# Mutational analysis of an antibody Fv against a staphylococcal CNA-B domain

The surface covered by the antibody lay on the CNA-B domain of the fibrinogen-binding protein of Staphylococcus epidermidis, across a set of β-strands and their neighbouring loops. All structures and binding outcomes described here were computed, not measured.

Target sequence: KTYKIGDYVWEDVDKDGIQNTNDNEKPLSNVLVTLTYPDGTSKSVRTDEDGKYQFDGLKNGLTYKITFETPEGYTPTLKHSGTNPALDSEGNSVWVTINGQDDMTIDSGFYQTP

Starting Fv: VH: QVQLQESGPGLVKPSETLSLTCTVSGFSLSNAVNHWVRQAPGKGLEWLGVILSDGDAYYNTPFTSRLTISVDTSKNQFSLKLSSVTAADTAVYYCARVDDLAFDHWGQGTLVTVSS VL: EIVLTQSPDFQSVTPKEKVTITCRASQSVFIQLHWYQQKPDQSPKLLIKHASTLQSGIPSRFSGSGSGTDFTLTINSLEAEDAATYYCQQLLMLPYTFGQGTKLEIK

Backbone model:
Amino acid sequence: KTYKIGDYVWEDVDKDGIQNTNDNEKPLSNVLVTLTYPDGTSKSVRTDEDGKYQFDGLKNGLTYKITFETPEGYTPTLKHSGTNPALDSEGNSVWVTINGQDDMTIDSGFYQTP
Amino acid sequence: QVQLQESGPGLVKPSETLSLTCTVSGFSLSNAVNHWVRQAPGKGLEWLGVILSDGDAYYNTPFTSRLTISVDTSKNQFSLKLSSVTAADTAVYYCARVDDLAFDHWGQGTLVTVSS
Amino acid sequence: EIVLTQSPDFQSVTPKEKVTITCRASQSVFIQLHWYQQKPDQSPKLLIKHASTLQSGIPSRFSGSGSGTDFTLTINSLEAEDAATYYCQQLLMLPYTFGQGTKLEIK
């Protein structure tokens, strides 16, 4: 059995770091998202028109790294939304361990650099 | 309470297969990730491999051709087989459980001596 | 492969002194670096996980710090029972690795 990681990249219009569905948040398409496997190899996708991304085929008990490339003209928000937010010292990566279920909570927000 | 216990023969002849079993209690192997680690006398800890709950295993590079780790969830056991052993495989063998990326519980260890 | 290099390999120490052991990772492990204590003829015991989180039942004289590639285990006011070998360890990238160990002995 394999698992999924996702889900969503968005523009933080009010810079509050909170993902929500009102007019202050919109999807960001074409953001490069990279999955690094435990053996050091990697795979990349780009977010779709709804800001969504997904990686499949992940194994229970292994740890993966998700890296969001900062779009030109944007700055990462101070925190990720969702139930499993984490940010390493580089500011755009999170380590995710698969623990018996999909993790569709790995979201990233960006705001336009003033 | 989480417990792990290694068992198996303490003496193995060169060129034969070392076979060990780890019996667990206090958690289910169907949702656990379990490892084997060894320590040669007077030396440091050496990670051997891991078995995932789906039965897939990953091994440290020097052992990929000789090491097999398997799991039997119905018996709460996972096992190690190391083929073609030499004196360099003499060590204390530990089984260990991971919680939150750290080895939080270890078996007591079992010494296996490879000698003719 | 992430290589973990500890320093020193061996140290002879006096009780009540402060002891510092370092671990350097060949690439960033963020805060996912763990410390174990192993006394002679015993299994390793988890002391600190995630660089700085002291485990239940471990004396407060032990502490850890660091992130990225450089990590430190500190023993404030060493006790005789702390004579042991200490290992750092990572479980992020295969193959999983331990540091080579730091042995502390009492003078």

Residues are numbered sequentially along each chain, not by an antibody convention. Initially, heavy-chain Asp54 and Asp56 formed salt bridges with target Lys59, while heavy-chain Leu52 lay against target Lys59 and Leu62. The third light-chain binding loop, CDR-L3, reached target Pro38, Thr63 and Trp95. Each mutant was made from the running best and compared with it.

1. Phenylalanine in place of light-chain Leu92 was predicted to strengthen binding, and the mutant became the running best. Like the leucine, this CDR-L3 residue rested on target Thr63 and Trp95, but it added a backbone hydrogen bond to Thr63. The Fv shifted, bringing CDR-H3 against target Thr97 and Asn99 and parting light-chain Leu94 from target Pro38. The gain may have come from the broader ring, the repositioning, or both.

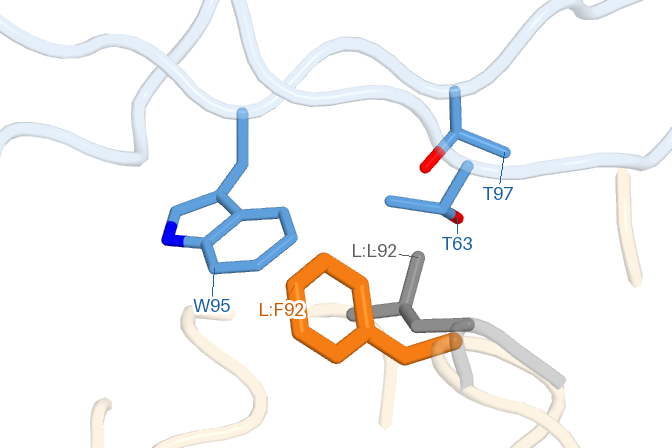
Phenylalanine (orange) in place of light-chain Leu92 (gray, overlaid on the new pose), with target Thr63, Trp95 and Thr97 in blue. Throughout, dashed lines are the polar contacts of just the one model drawn; the text counts only contacts that most of the models share.

2. Valine in place of light-chain Phe30 left predicted binding about the same and was not kept. The ring, in CDR-L1, had touched target Ala86 and Trp95, whereas the smaller valine met target Asn84. In this pose the ring apparently offered little advantage.

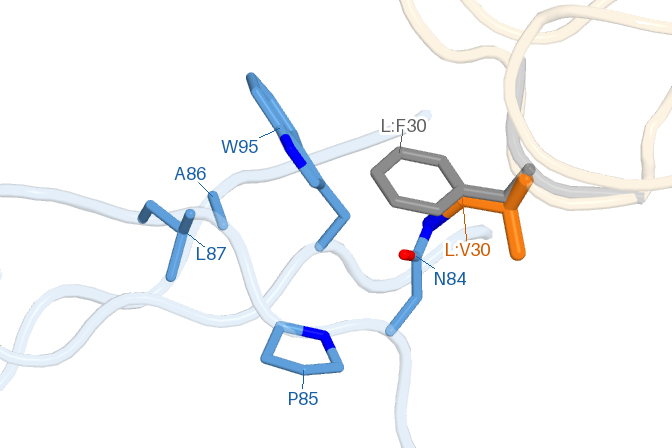
Valine in place of light-chain Phe30, with target Asn84, Ala86 and Trp95.

3. This mutant carried serine, leucine and asparagine in place of heavy-chain Ala32, Val33 and Leu101, respectively, and isoleucine in place of light-chain Gln32. Predicted binding hardly changed, and the running best stood. Heavy-chain Asn101 replaced nonpolar contact in CDR-H3 with hydrogen bonds to target Thr63 and Thr97, while light-chain Ile32 exchanged a hydrogen bond to target Thr97 for contact with Trp95. As the Fv moved, heavy-chain Tyr58 and Asp100 lost their contacts, so gains and losses may have cancelled.

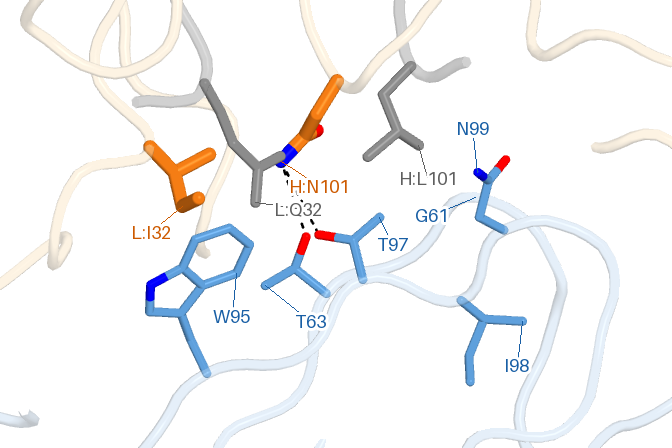
Asparagine in place of heavy-chain Leu101 and isoleucine in place of light-chain Gln32, with target Thr63, Trp95 and Thr97.

4. Serine, methionine and asparagine in place of heavy-chain Ala32, Val33 and Leu101 were combined with leucine in place of light-chain Gln32. Together they were predicted to strengthen binding slightly, and all were carried forward. Heavy-chain position 33 moved from target Asn60 to Gly61 and Leu62, heavy-chain Asn101 hydrogen-bonded to target Thr63, and heavy-chain Ser32 made no lasting contact. Light-chain Leu32 met target Trp95, and a shift in pose laid light-chain Phe30 across target Lys65, Ser93 and Val94. Better nonpolar coverage of the strands may have outweighed the hydrogen bonds lost, although no single mutation could be credited.

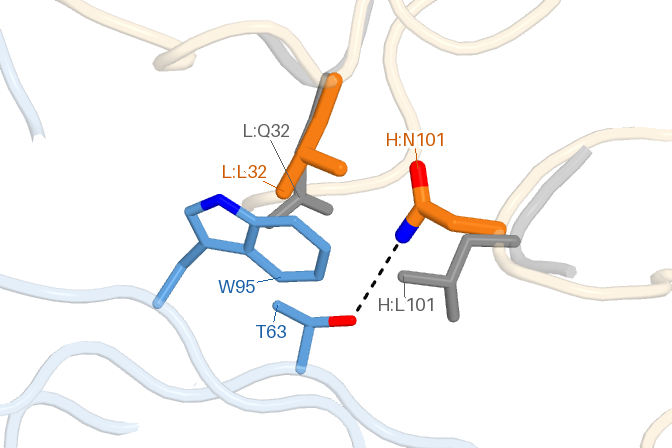
Asparagine in place of heavy-chain Leu101 and leucine in place of light-chain Gln32, with the old side chains overlaid on the new pose beside target Thr63 and Trp95.

5. With threonine in place of heavy-chain Met33, binding was predicted to strengthen slightly, giving a new running best. This CDR-H1 residue kept methionine's contact with target Gly61 but not with Leu62. A compact side chain may suit the exposed backbone at a glycine, though the contacts alone did not explain the gain.

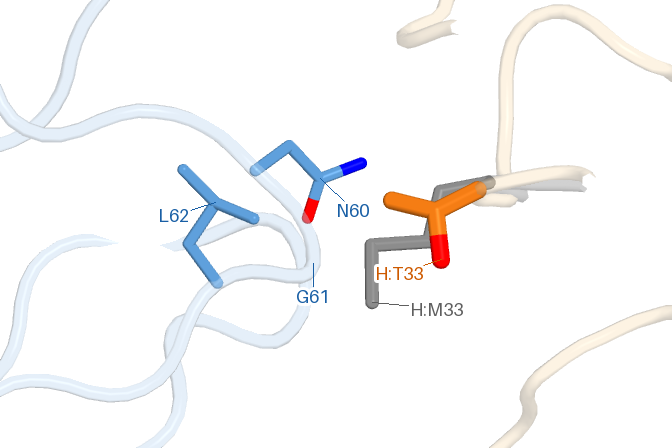
Threonine in place of heavy-chain Met33, with target Asn60, Gly61 and Leu62.

6. Methionine in place of light-chain Ile31 had no appreciable effect on predicted binding and was set aside. The longer side chain stayed on target Trp95 and also reached Pro85, while light-chain Phe30 traded target Val94 for Pro85. The extra reach seemed mainly to redistribute contact.

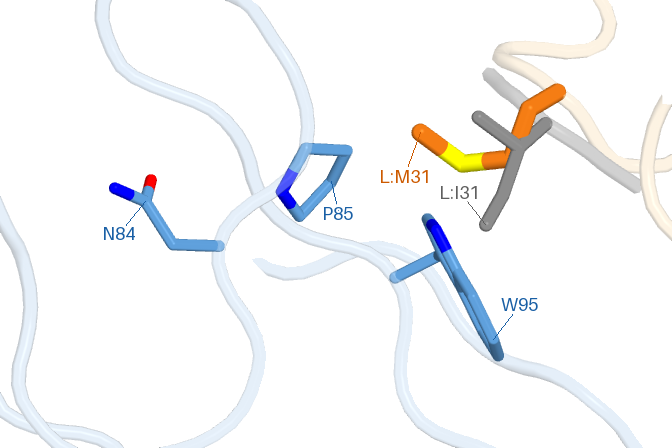
Methionine in place of light-chain Ile31, with target Pro85 and Trp95.

7. Threonine in place of light-chain Phe92 was predicted to weaken binding and was discarded. The ring had covered target Thr63 and Lys65, whereas threonine touched only Trp95. Light-chain Phe30 also left target Lys65, Ser93 and Val94, suggesting that a small polar residue supported the surrounding packing poorly.

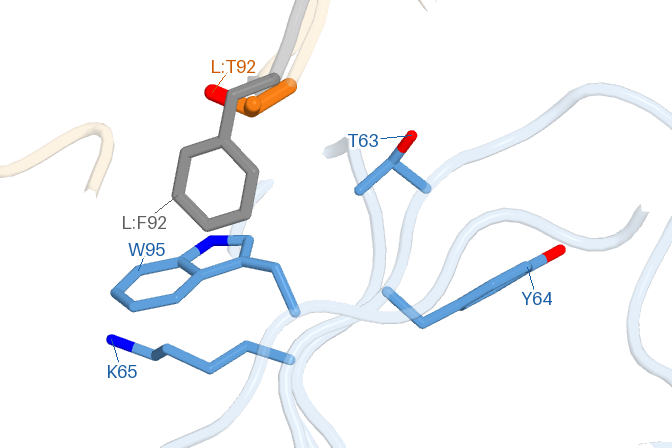
Threonine in place of light-chain Phe92, with target Thr63, Lys65 and Trp95.

8. Tyrosine in place of light-chain Phe92 was predicted neither to strengthen nor to weaken binding, so phenylalanine remained. The hydroxyl-bearing ring retained target Thr63 but lost Lys65. Contacts gained elsewhere, including heavy-chain Tyr58 on target Leu62, may have compensated.

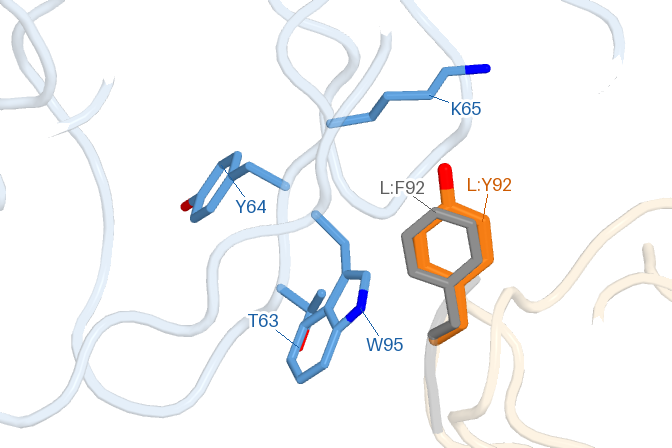
Tyrosine in place of light-chain Phe92, with target Thr63 and Lys65.

9. Valine and leucine in place of heavy-chain Thr33 and Asn101 accompanied glutamine and leucine in place of light-chain Leu91 and Phe92. The set was predicted to weaken binding greatly and was dropped. The replaced residues had bordered target Gly61, Thr63 and Lys65, but the mutant could not be placed reliably on the target, leaving its contacts and the cause of the loss unknown.

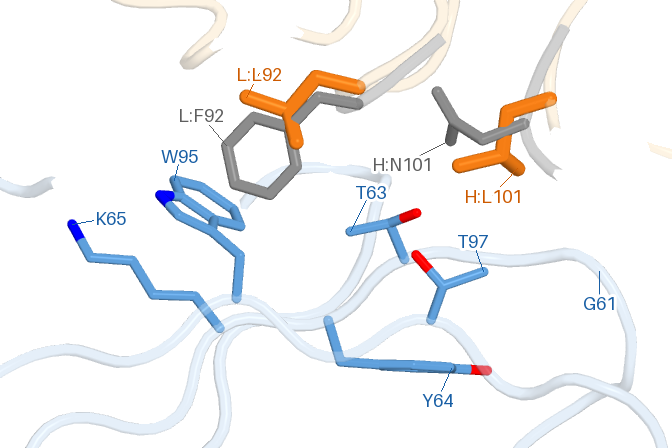
Leucine in place of both light-chain Phe92 and heavy-chain Asn101, with target Thr63, Lys65 and Trp95.

10. Leucine in place of heavy-chain Asn101 was joined by glycine, asparagine and isoleucine in place of light-chain Phe30, Leu32 and Phe92. Predicted binding stayed roughly level, and none was retained. The hydrogen bond to target Thr63 disappeared and CDR-L1 largely withdrew from target Trp95. However, light-chain Ile92 lay on both those residues, and the shifted heavy chain gained contacts with target Lys59 and Asn60. This alternative arrangement apparently offset the losses.

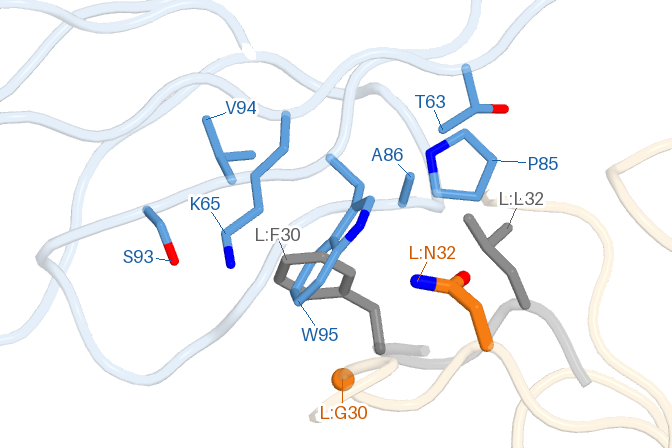
Glycine and asparagine in place of light-chain Phe30 and Leu32, with target Lys65, Ala86 and Trp95.

11. Phenylalanine in place of light-chain Met93 made little difference to predicted binding and was not adopted. Methionine had only grazed target Pro38, whereas the ring settled against Thr36 and Pro38. Added contact with this loop region appeared to be worth little.

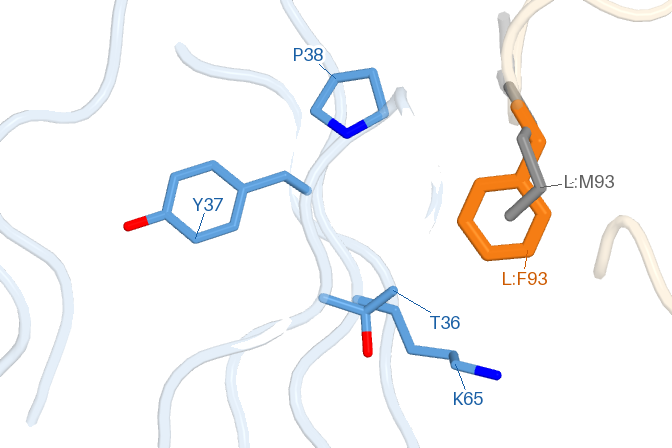
Phenylalanine in place of light-chain Met93, with target Thr36 and Pro38.

12. Alanine and valine in place of heavy-chain Ser32 and Thr33, with glutamine and leucine in place of light-chain Leu32 and Phe92, were predicted to weaken binding sharply and were rejected. Light-chain Gln32 lost the leucine's contact with target Trp95, light-chain Leu92 met target Trp95 instead of Lys65, and light-chain Phe30 left target Lys65, Ser93 and Val94. Heavy-chain Asn101 gained a hydrogen bond to target Thr97, which apparently could not make up for the combined changes.

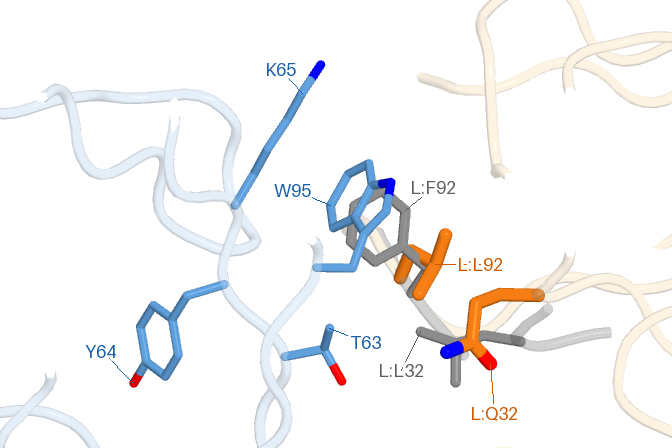
Leucine and glutamine in place of light-chain Phe92 and Leu32, with target Thr63, Lys65 and Trp95.

13. Glutamate in place of light-chain Phe30 was predicted to weaken binding greatly, and the running best was unchanged. The ring's broad contact with target Lys65, Ser93, Val94 and Trp95 gave way to a salt bridge with Lys65, but the carboxylate also lay near target Asp88. Because valine and glycine had been tolerated here in other backgrounds, charge repulsion or the cost of stripping water from the acid probably mattered beyond the loss of the ring.

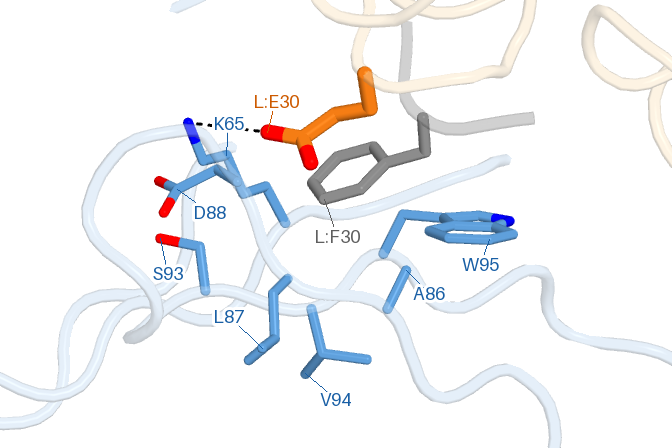
Glutamate in place of light-chain Phe30, with target Lys65, Asp88 and Trp95.

14. With glutamate in place of heavy-chain Asp56, binding was predicted to weaken, so aspartate stayed. Either acid in this CDR-H2 position formed a salt bridge with target Lys59. Elsewhere, light-chain Phe92 lost target Thr63 and heavy-chain Asp100 gained a hydrogen bond to target Asn99. The longer side chain may have disturbed the fit, but its own contacts offered no explanation.

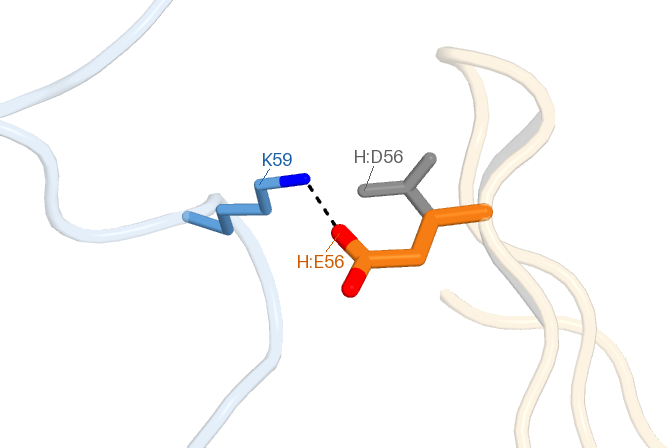
Glutamate in place of heavy-chain Asp56, with target Lys59.

The best design overall was mutant 5, which differed from the start by heavy-chain Ser32, Thr33 and Asn101 and light-chain Leu32 and Phe92. It was predicted to bind far more strongly than the starting Fv, with moderate confidence in the modelled interface.

Final Fv: VH: QVQLQESGPGLVKPSETLSLTCTVSGFSLSNSTNHWVRQAPGKGLEWLGVILSDGDAYYNTPFTSRLTISVDTSKNQFSLKLSSVTAADTAVYYCARVDDNAFDHWGQGTLVTVSS VL: EIVLTQSPDFQSVTPKEKVTITCRASQSVFILLHWYQQKPDQSPKLLIKHASTLQSGIPSRFSGSGSGTDFTLTINSLEAEDAATYYCQQLFMLPYTFGQGTKLEIK

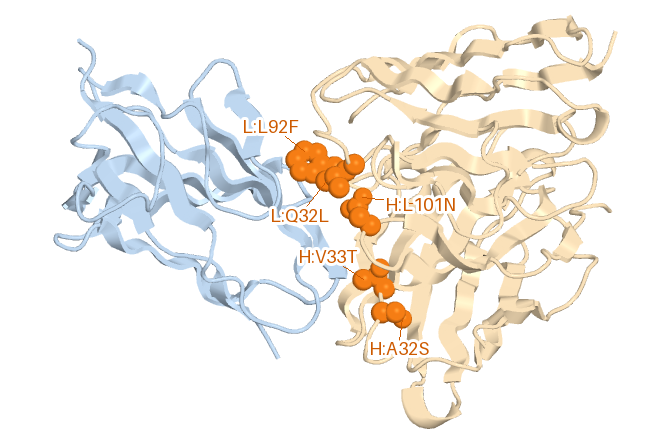
The final complex, with the target in pale blue, the Fv in pale orange and side chains that differ from the start as orange spheres.

Taken together, the predictions favored nonpolar light-chain coverage of the target strands around Thr63, Lys65 and Trp95: an aromatic ring at light-chain position 92, phenylalanine at 30 and aliphatic side chains at 31 and 32. On the heavy chain they favored compact threonine at 33 against target Gly61, and aspartate over glutamate at 56 beside target Lys59. Heavy-chain Asn101 supplied a hydrogen bond to target Thr63, although a rearranged interface fared about as well without it or either light-chain ring. Heavy-chain Leu52 and Asp54 at target Lys59, and light-chain Leu94 at target Pro38, also carried the interface but were never varied. The predictions disfavored an acid at light-chain position 30, a small polar residue at light-chain 92, and combinations that restored heavy-chain Val33 with light-chain Leu92.